# Binding a helix-and-loop surface of PyrR

A phenylalanine on one of the target's helices, with an asparagine beside it and a long loop nearby, marked the middle of the binding site. The target was the bifunctional protein PyrR from Bacteroidota, and its partner was a 67-residue minibinder. All structures and changes in binding were computed, not measured.

Target sequence: MRKKGKVLFNQAQLMRTIDRLCYQIIERHEDFDNLCLIGIQTKGADLAMRIHRRLAELKGSSPRFFGKLDITFFRDDFRKDNRILQAQETEMDFLIEERQVILVDDVLYTGRTIQAALQALSNFGRPASIELMVLIDRRFNRHLPIQANYSGLRVDAIQDAYVKVELQEIEGEDRVIFFDSEKNSND

Starting binder: MTEEQLQKLKRFQRQIIRAALRYWGEDDPELQELERELAEEVHTFEQLQALRARTLARKERLRAARQ

A model of the two together, with the target as the first chain:
């Protein structure tokens, strides 16, 4: 098979992007004592953990609350055929009641993942605010009126294209790969 | 609904109850009872949904009382 993706971000570019996102958080949030950082399982949670750690390095403190959110039971395709039911565990030991939330995911595509995440989050209280952070924004493919407050890279490719985020924690390598549609993969 | 799905939902629900106890007070007797019931008496999805509704209702009353 000769199909190969194009690397959009190598490790160095990913690290610089994470730093920029952290500085944007610092600029917008002067007090981390009422701030929750919540990553959508699995890669959103890994990204959120890196951001949480890096904020401590840059500012001397991290958001007071850190969580990981599984959205499997809140997806609109949940009861379809069940072949994707390898839910991760939610790890939240705090309410978001009257707190500021930054929700983190790797790729924003249709917005359906974020819709499910908001439904899952509602079980943990009524927050003062929710902001969305994504590494990759595919803004032309929305099914819902959802946008990110923080984004790493905007990818304005056709609907059939695919973007994969690879992280050291899972794939053993940090990069973002763009796979073109079936038309573009033909040489 | 499979038994595995039910157990995962029960763990999710327990985190909600624990988070509420930490936020509103560890000594809230209604939340303590909901936590006990979840662990010992919920064996079906129908029972879980009833307990989830009661948990929401208690959280709403606790929120209202803080005002």
């Amino acid at each position: 098979m000769r199909k190969k993706g194009k690397v959009l971000f190598n490790q160095a570019q990913l690290m610089r992007t994470i730093d920029r996102l952290c500085y944007q958080i610092i600029e917008r949030h002067e007090d981390f004592d009422n701030l929750c950082l919540i990553g959508i399982q699995t890669k959103g949670a890994d990204l959120a953990m890196r951001i949480h750690r890096r904020l401590a390095e840059l500012k001397g403190s991290s958001p007071r609350f850190f969580g990981k959110l599984d959205i499997t039971f809140f997806r609109d395709d949940f009861r379809k055929d069940n072949r994707i039911l390898q839910a991760q565990e939610t790890e939240m030991d705090f309410l978001i009641e009257e707190r500021q939330v930054i929700l983190v995911d790797d790729v924003l595509y249709t917005g359906r993942t974020i819709q499910a995440a908001l439904q899952a989050l509602s079980n943990f209280g009524r927050p003062a605010s929710i902001e969305l952070m994504v590494l990759i924004d595919r803004r032309f493919n929305r099914h819902l009126p959802i946008q990110a407050n923080y984004s790493g890279l905007r990818v304005d490719a056709i609907q059939d294209a695919y973007v994969k985020v690879e992280l050291q924690e899972i794939e053993g390598e940090d990069r973002v790969i763009f796979f073109d549609s079936e038309k573009n993969s033909n040489d | 609904m499979t038994e595995e799905q039910l157990q995962k939902l029960k763990r999710f629900q327990r985190q909600i109850i624990r988070a509420a106890l930490r936020y509103w007070g560890e000594d809230d007797p209604e939340l303590q009872e909901l936590e006990r019931e979840l662990a010992e008496e919920v064996h079906t999805f129908e029972q879980l949904q009833a307990l989830r509704a009661r948990t929401l209702a208690r959280k709403e009353r606790l929120r209202a009382a803080r005002q």

That phenylalanine was the target's F124, and its neighbour was N123. Binder helix 1 ran past them, from the target's F73 to its L95 and E97, while helix 3 reached N123, E97 and R126. Below, positions up to 67 belong to the binder and higher numbers to the target. Each step edited the working design, meaning the best one so far.

## Helix 1 along the target's loop

In step 1, the I16V variant's predicted binding outperformed the starting design's. Valine, one carbon smaller, rested against the target's N123 and F124 just as isoleucine had, so the contacts did not explain the gain. The edit was carried forward.

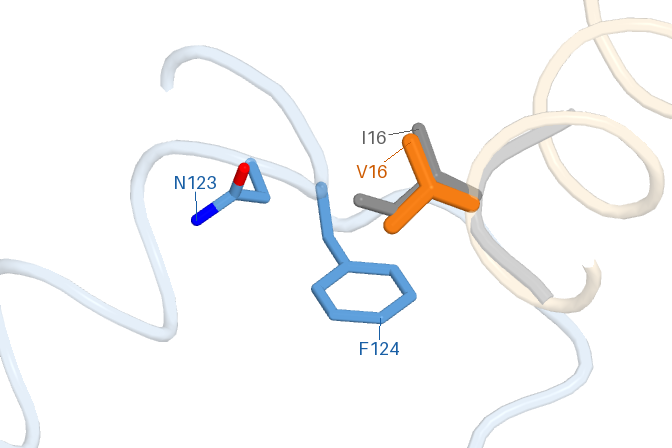
I16V is shown beside N123 and F124, with the old side chain gray, the new one orange and the target's residues blue. Throughout, dashed lines are the polar contacts of just the one model drawn; only those that persist from model to model count as bonds in the text.

Step 2, A19Y, was predicted to impair binding severely. Alanine had nestled against F94 and L95. Tyrosine reached F124 and hydrogen-bonded to the backbone of F94 and I96, but left L95, and the binder's Q5 and Y23 lost contacts too. The large ring may have shifted the helix.

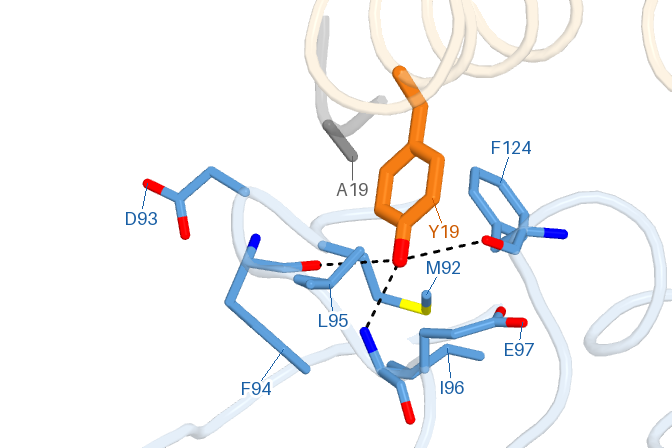
A19Y is shown with the target's F94, L95, I96 and F124.

In step 3, Q15H gave a weaker predicted binder than the working design. Histidine preserved glutamine's hydrogen bonds to the backbone of T90 and M92 and added packing against E91 and F124. The extra contacts offered no clear reason for the loss.

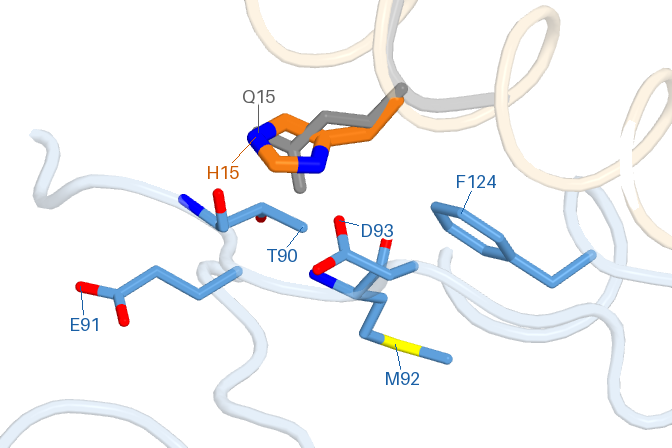
Q15H is shown with the target's T90, E91, M92 and F124.

In step 4, the R22M variant underperformed the working design in modelled binding. Arginine had donated a hydrogen bond to the backbone of D93. Methionine, whose side chain has no donor, only grazed that residue, which likely accounted for the loss.

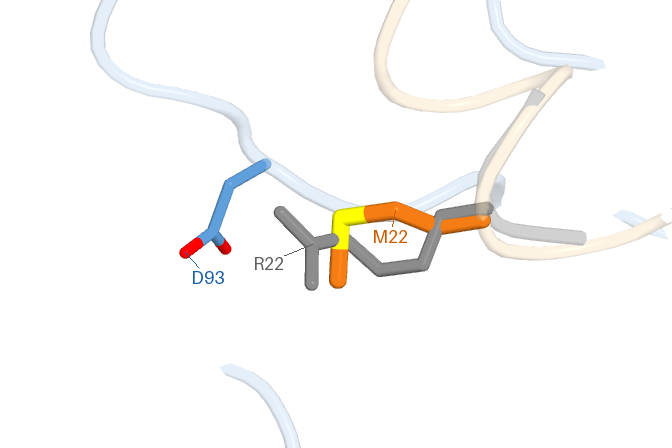
R22M is shown beside the target's D93.

## The aromatic patch and helix 3

Step 5, Q5E+F12N+T55Y+K59M, was expected to weaken binding. The binder's F12 had sat among F74, T90, N123 and F124, and asparagine traded that packing for a hydrogen bond to the T90 backbone. E5 left F73, while on helix 3, Y55 took over from K59 in bonding to the N123 backbone. Losing the ring was a plausible cause, though not an isolated one.

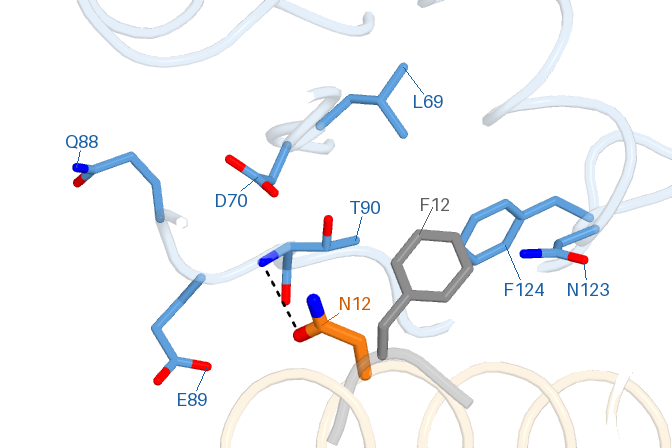
F12N is shown with the target's T90, N123 and F124.

In step 6, Q5E+F12T+W24F+R52N was also a weaker predicted binder. Threonine touched T90 and F124 but no longer F74 or N123, and N52 lost arginine's hydrogen bond to N123. F24 kept L95 without E97, and E5 stayed on F73. Any of the losses could have contributed.

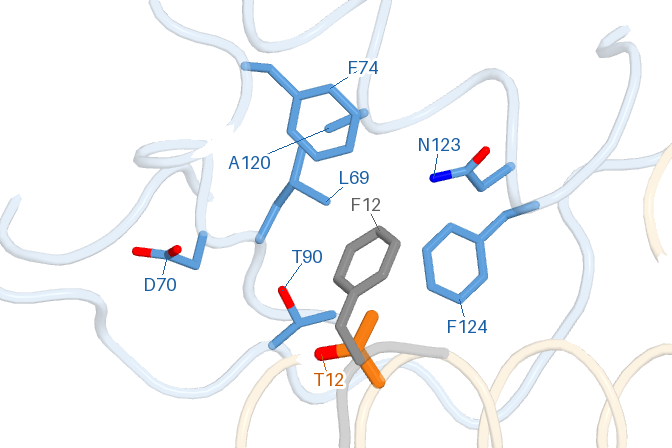
F12T is shown with the target's F74, T90, N123 and F124.

In step 7, Q5E+K59T surpassed the working design in computed binding. Glutamate lay against F73 as glutamine had, while threonine gave up lysine's hydrogen bond to the N123 backbone. The contacts left the gain unexplained, and both edits joined I16V in the working design.

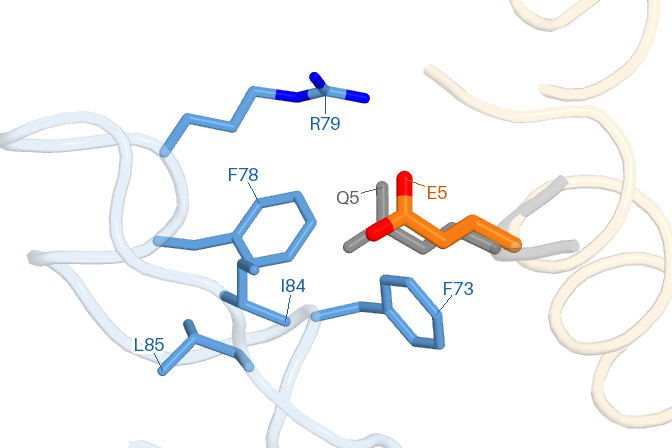
Q5E is shown with the target's F73, R79 and L85.

Step 8, M1Y+F12R, was expected to impair binding. At the binder's N-terminus, tyrosine added F73 and R79 to methionine's contact with F78. Arginine kept the phenylalanine's neighbours and hydrogen-bonded to N123 and the A120 backbone. Those bonds may not have repaid the cost of placing a charge in a largely nonpolar patch.

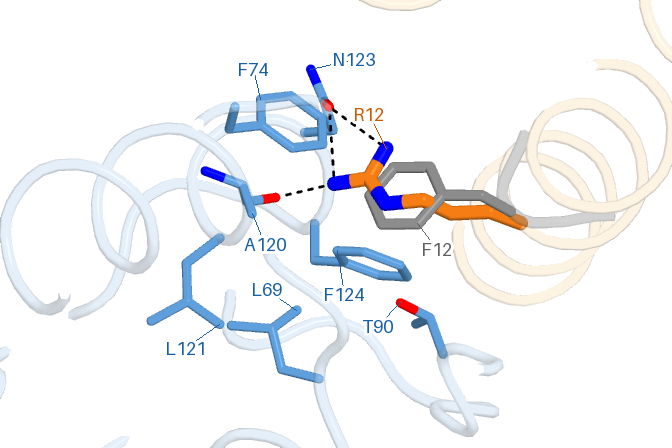
F12R is shown with the target's F74, A120, N123 and F124.

In step 9, F12Y+W24S made a far weaker predicted binder. The edits added a hydroxyl to the ring facing F74 and F124 and removed the indole that had covered L95 and E97. The binder could not be placed reliably, so its new contacts were unknown.

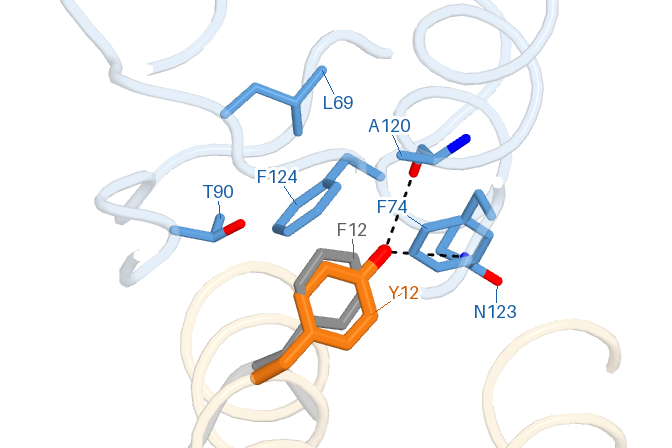
F12Y is shown with the target's F74, T90 and F124.

## The middle of helix 1

In step 10, predicted binding of Q15N+V16T+A19K+R22N fell far below the working design's. The edits shortened the side chains that bonded to the loop backbone, set a hydroxyl near F124 and put a long, charged residue where alanine had met F94 and L95. No trustworthy arrangement emerged to separate these effects.

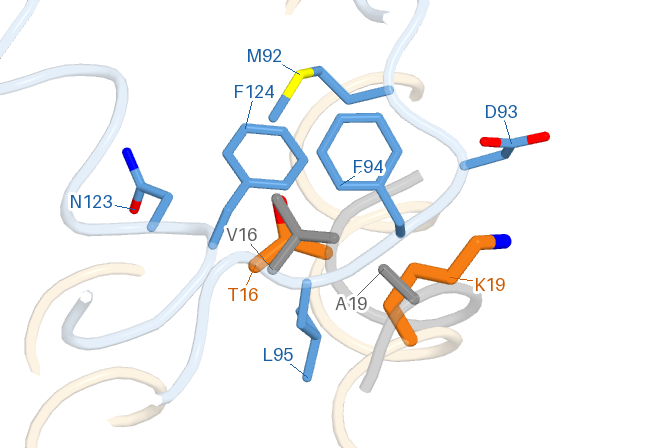
A19K and V16T are shown with the target's F94, L95, N123 and F124.

Step 11, F12T+V16P+R52Q+R58Q, was predicted to reduce binding. T12 retained only T90, and Q52 lost the hydrogen bond to N123. Proline still touched N123 and F124, but it lacks a backbone NH and may have strained the helix. Position 58 had no lasting target contact either way, while the binder's F45 newly met F78 and R79.

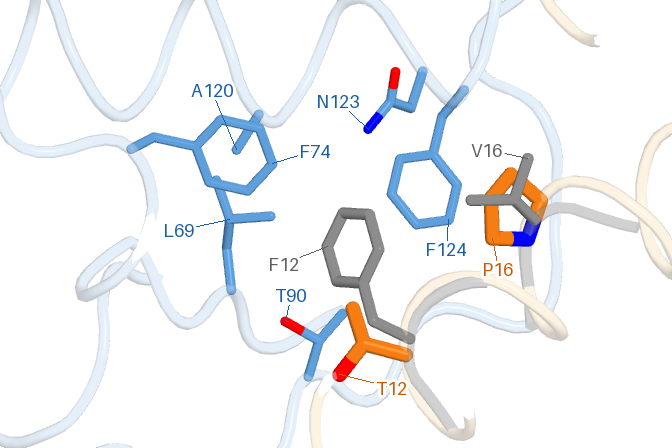
F12T and V16P are shown with the target's F74, T90, N123 and F124.

## The charged edges

In step 12, E5I+R63N was a much weaker binder by prediction. Isoleucine kept F73 and added I84. On helix 3, asparagine replaced arginine's salt bridge to E97, and its packing on E97 and R126, with a hydrogen bond to E97. The lost ion pair was a likely contributor, although E5I also removed a charge.

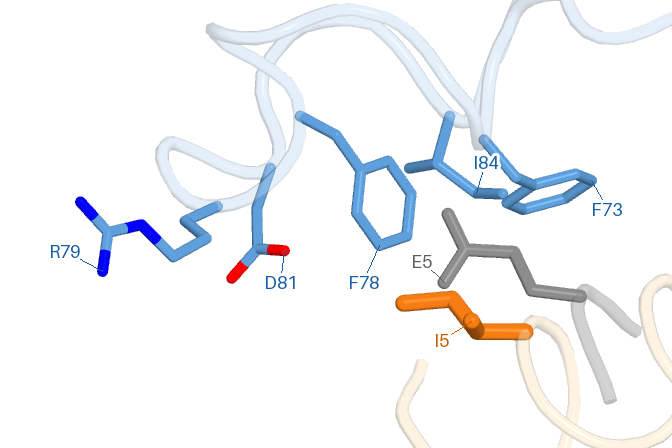
E5I is shown with the target's F73, R79 and I84.

In step 13, the R22K variant's modelled binding paralleled the working design's, and arginine stayed. Lysine exchanged the hydrogen bond to the D93 backbone for a salt bridge with its side chain. Together with R22M, this suggested that a positively charged donor suited the position.

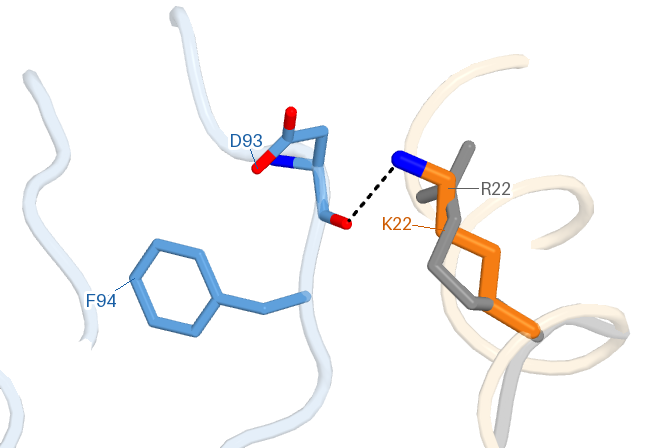
R22K is shown with the target's D93 and F94.

## Around the target's L95 and F124

Step 14, Q13M+V16I+W24F+T59M, was predicted to improve binding, and all four edits were kept. M59 reached L95, where threonine had made no lasting contact, and F24 held L95 while releasing E97. The restored I16 still met N123 and F124, and position 13 stayed off the target. The binder's K8 also moved a backbone hydrogen bond from A87 to Q86. Better nonpolar cover of L95 may have helped, but no edit could be credited alone.

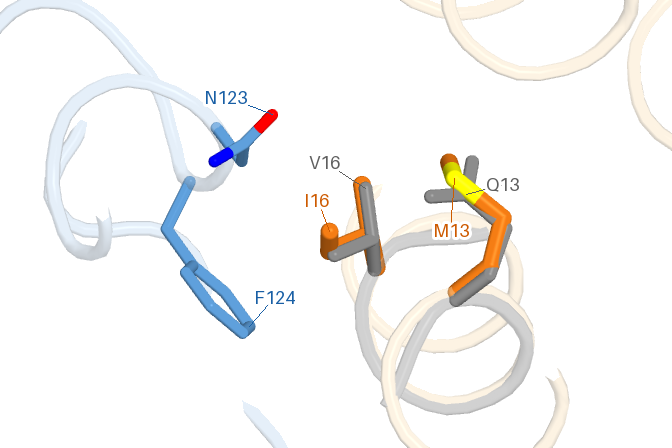
V16I and Q13M are shown with the target's N123 and F124.

In step 15, K8R+R11M+F12L+A20V produced a far weaker predicted binder. The salt bridges from K8 to D70 and from R11 to E89 disappeared, and leucine lost phenylalanine's contact with N123. V20 pressed against L95, which alanine had only brushed, while M59 left it. The broken ion pairs plausibly shared the blame with poorer packing.

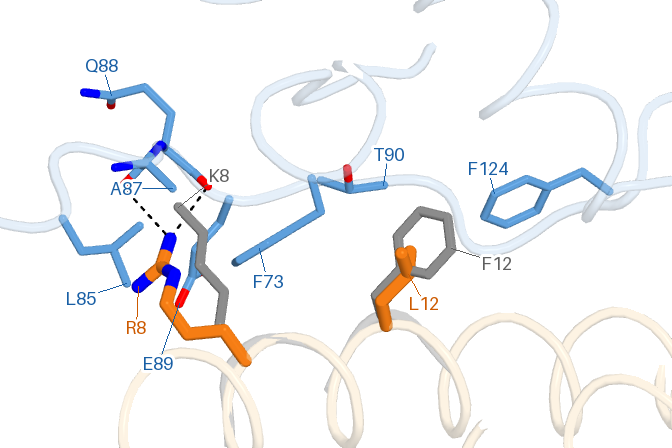
K8R and F12L are shown with the target's F73, E89, T90 and F124.

In step 16, A19R+R52Y greatly underperformed the working design in computed binding. Arginine brought bulk and charge to alanine's place beside F94 and L95, and tyrosine replaced the arginine that had bonded to N123. Crowding at position 19 would fit the earlier variants, but the complex was too uncertain to show it.

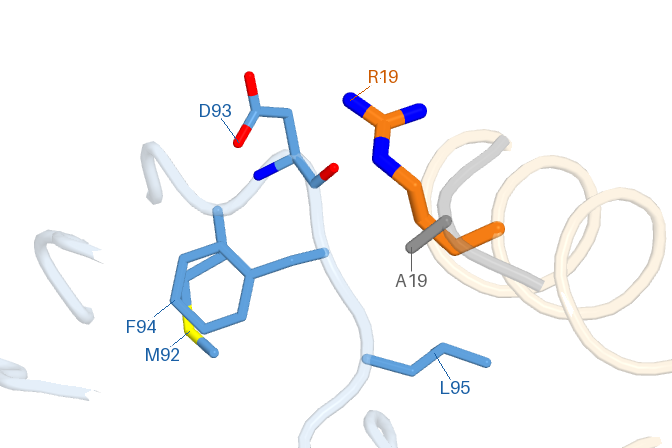
A19R is shown with the target's D93, F94 and L95.

## The whole interface

The best design came from step 14 and was predicted to bind far better than the start, with a confidently modelled interface. Its net edits were Q5E+Q13M+W24F+K59M.

Final binder: MTEEELQKLKRFMRQIIRAALRYFGEDDPELQELERELAEEVHTFEQLQALRARTLARMERLRAARQ

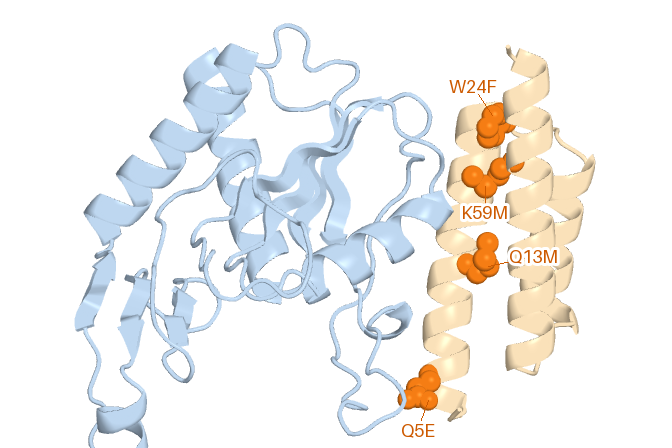
The final complex is shown with the target pale blue, the binder pale orange and the side chains that differ from the start as orange spheres.

The predictions favored a nonpolar centre on helix 1: phenylalanine at 12 against the target's F74 and F124, valine or isoleucine at 16, and alanine at 19 against F94 and L95. In the best design, the binder's Y23, F24 and M59 also surrounded L95, while E5, K8 and L9 lay against F73.

Around that centre, they favored glutamine at 15 for the loop backbone and arginine or lysine at 22 for D93. The best design also paired K8 with D70, R11 with E89, R52 with N123 and R63 with E97, although none of these four was edited alone.

The predictions argued against bulk at 19, histidine at 15, methionine at 22 and giving up the salt bridges. Every variant that replaced F12 also fared worse, always in company with other edits. Added contacts alone were no assurance of better predicted binding.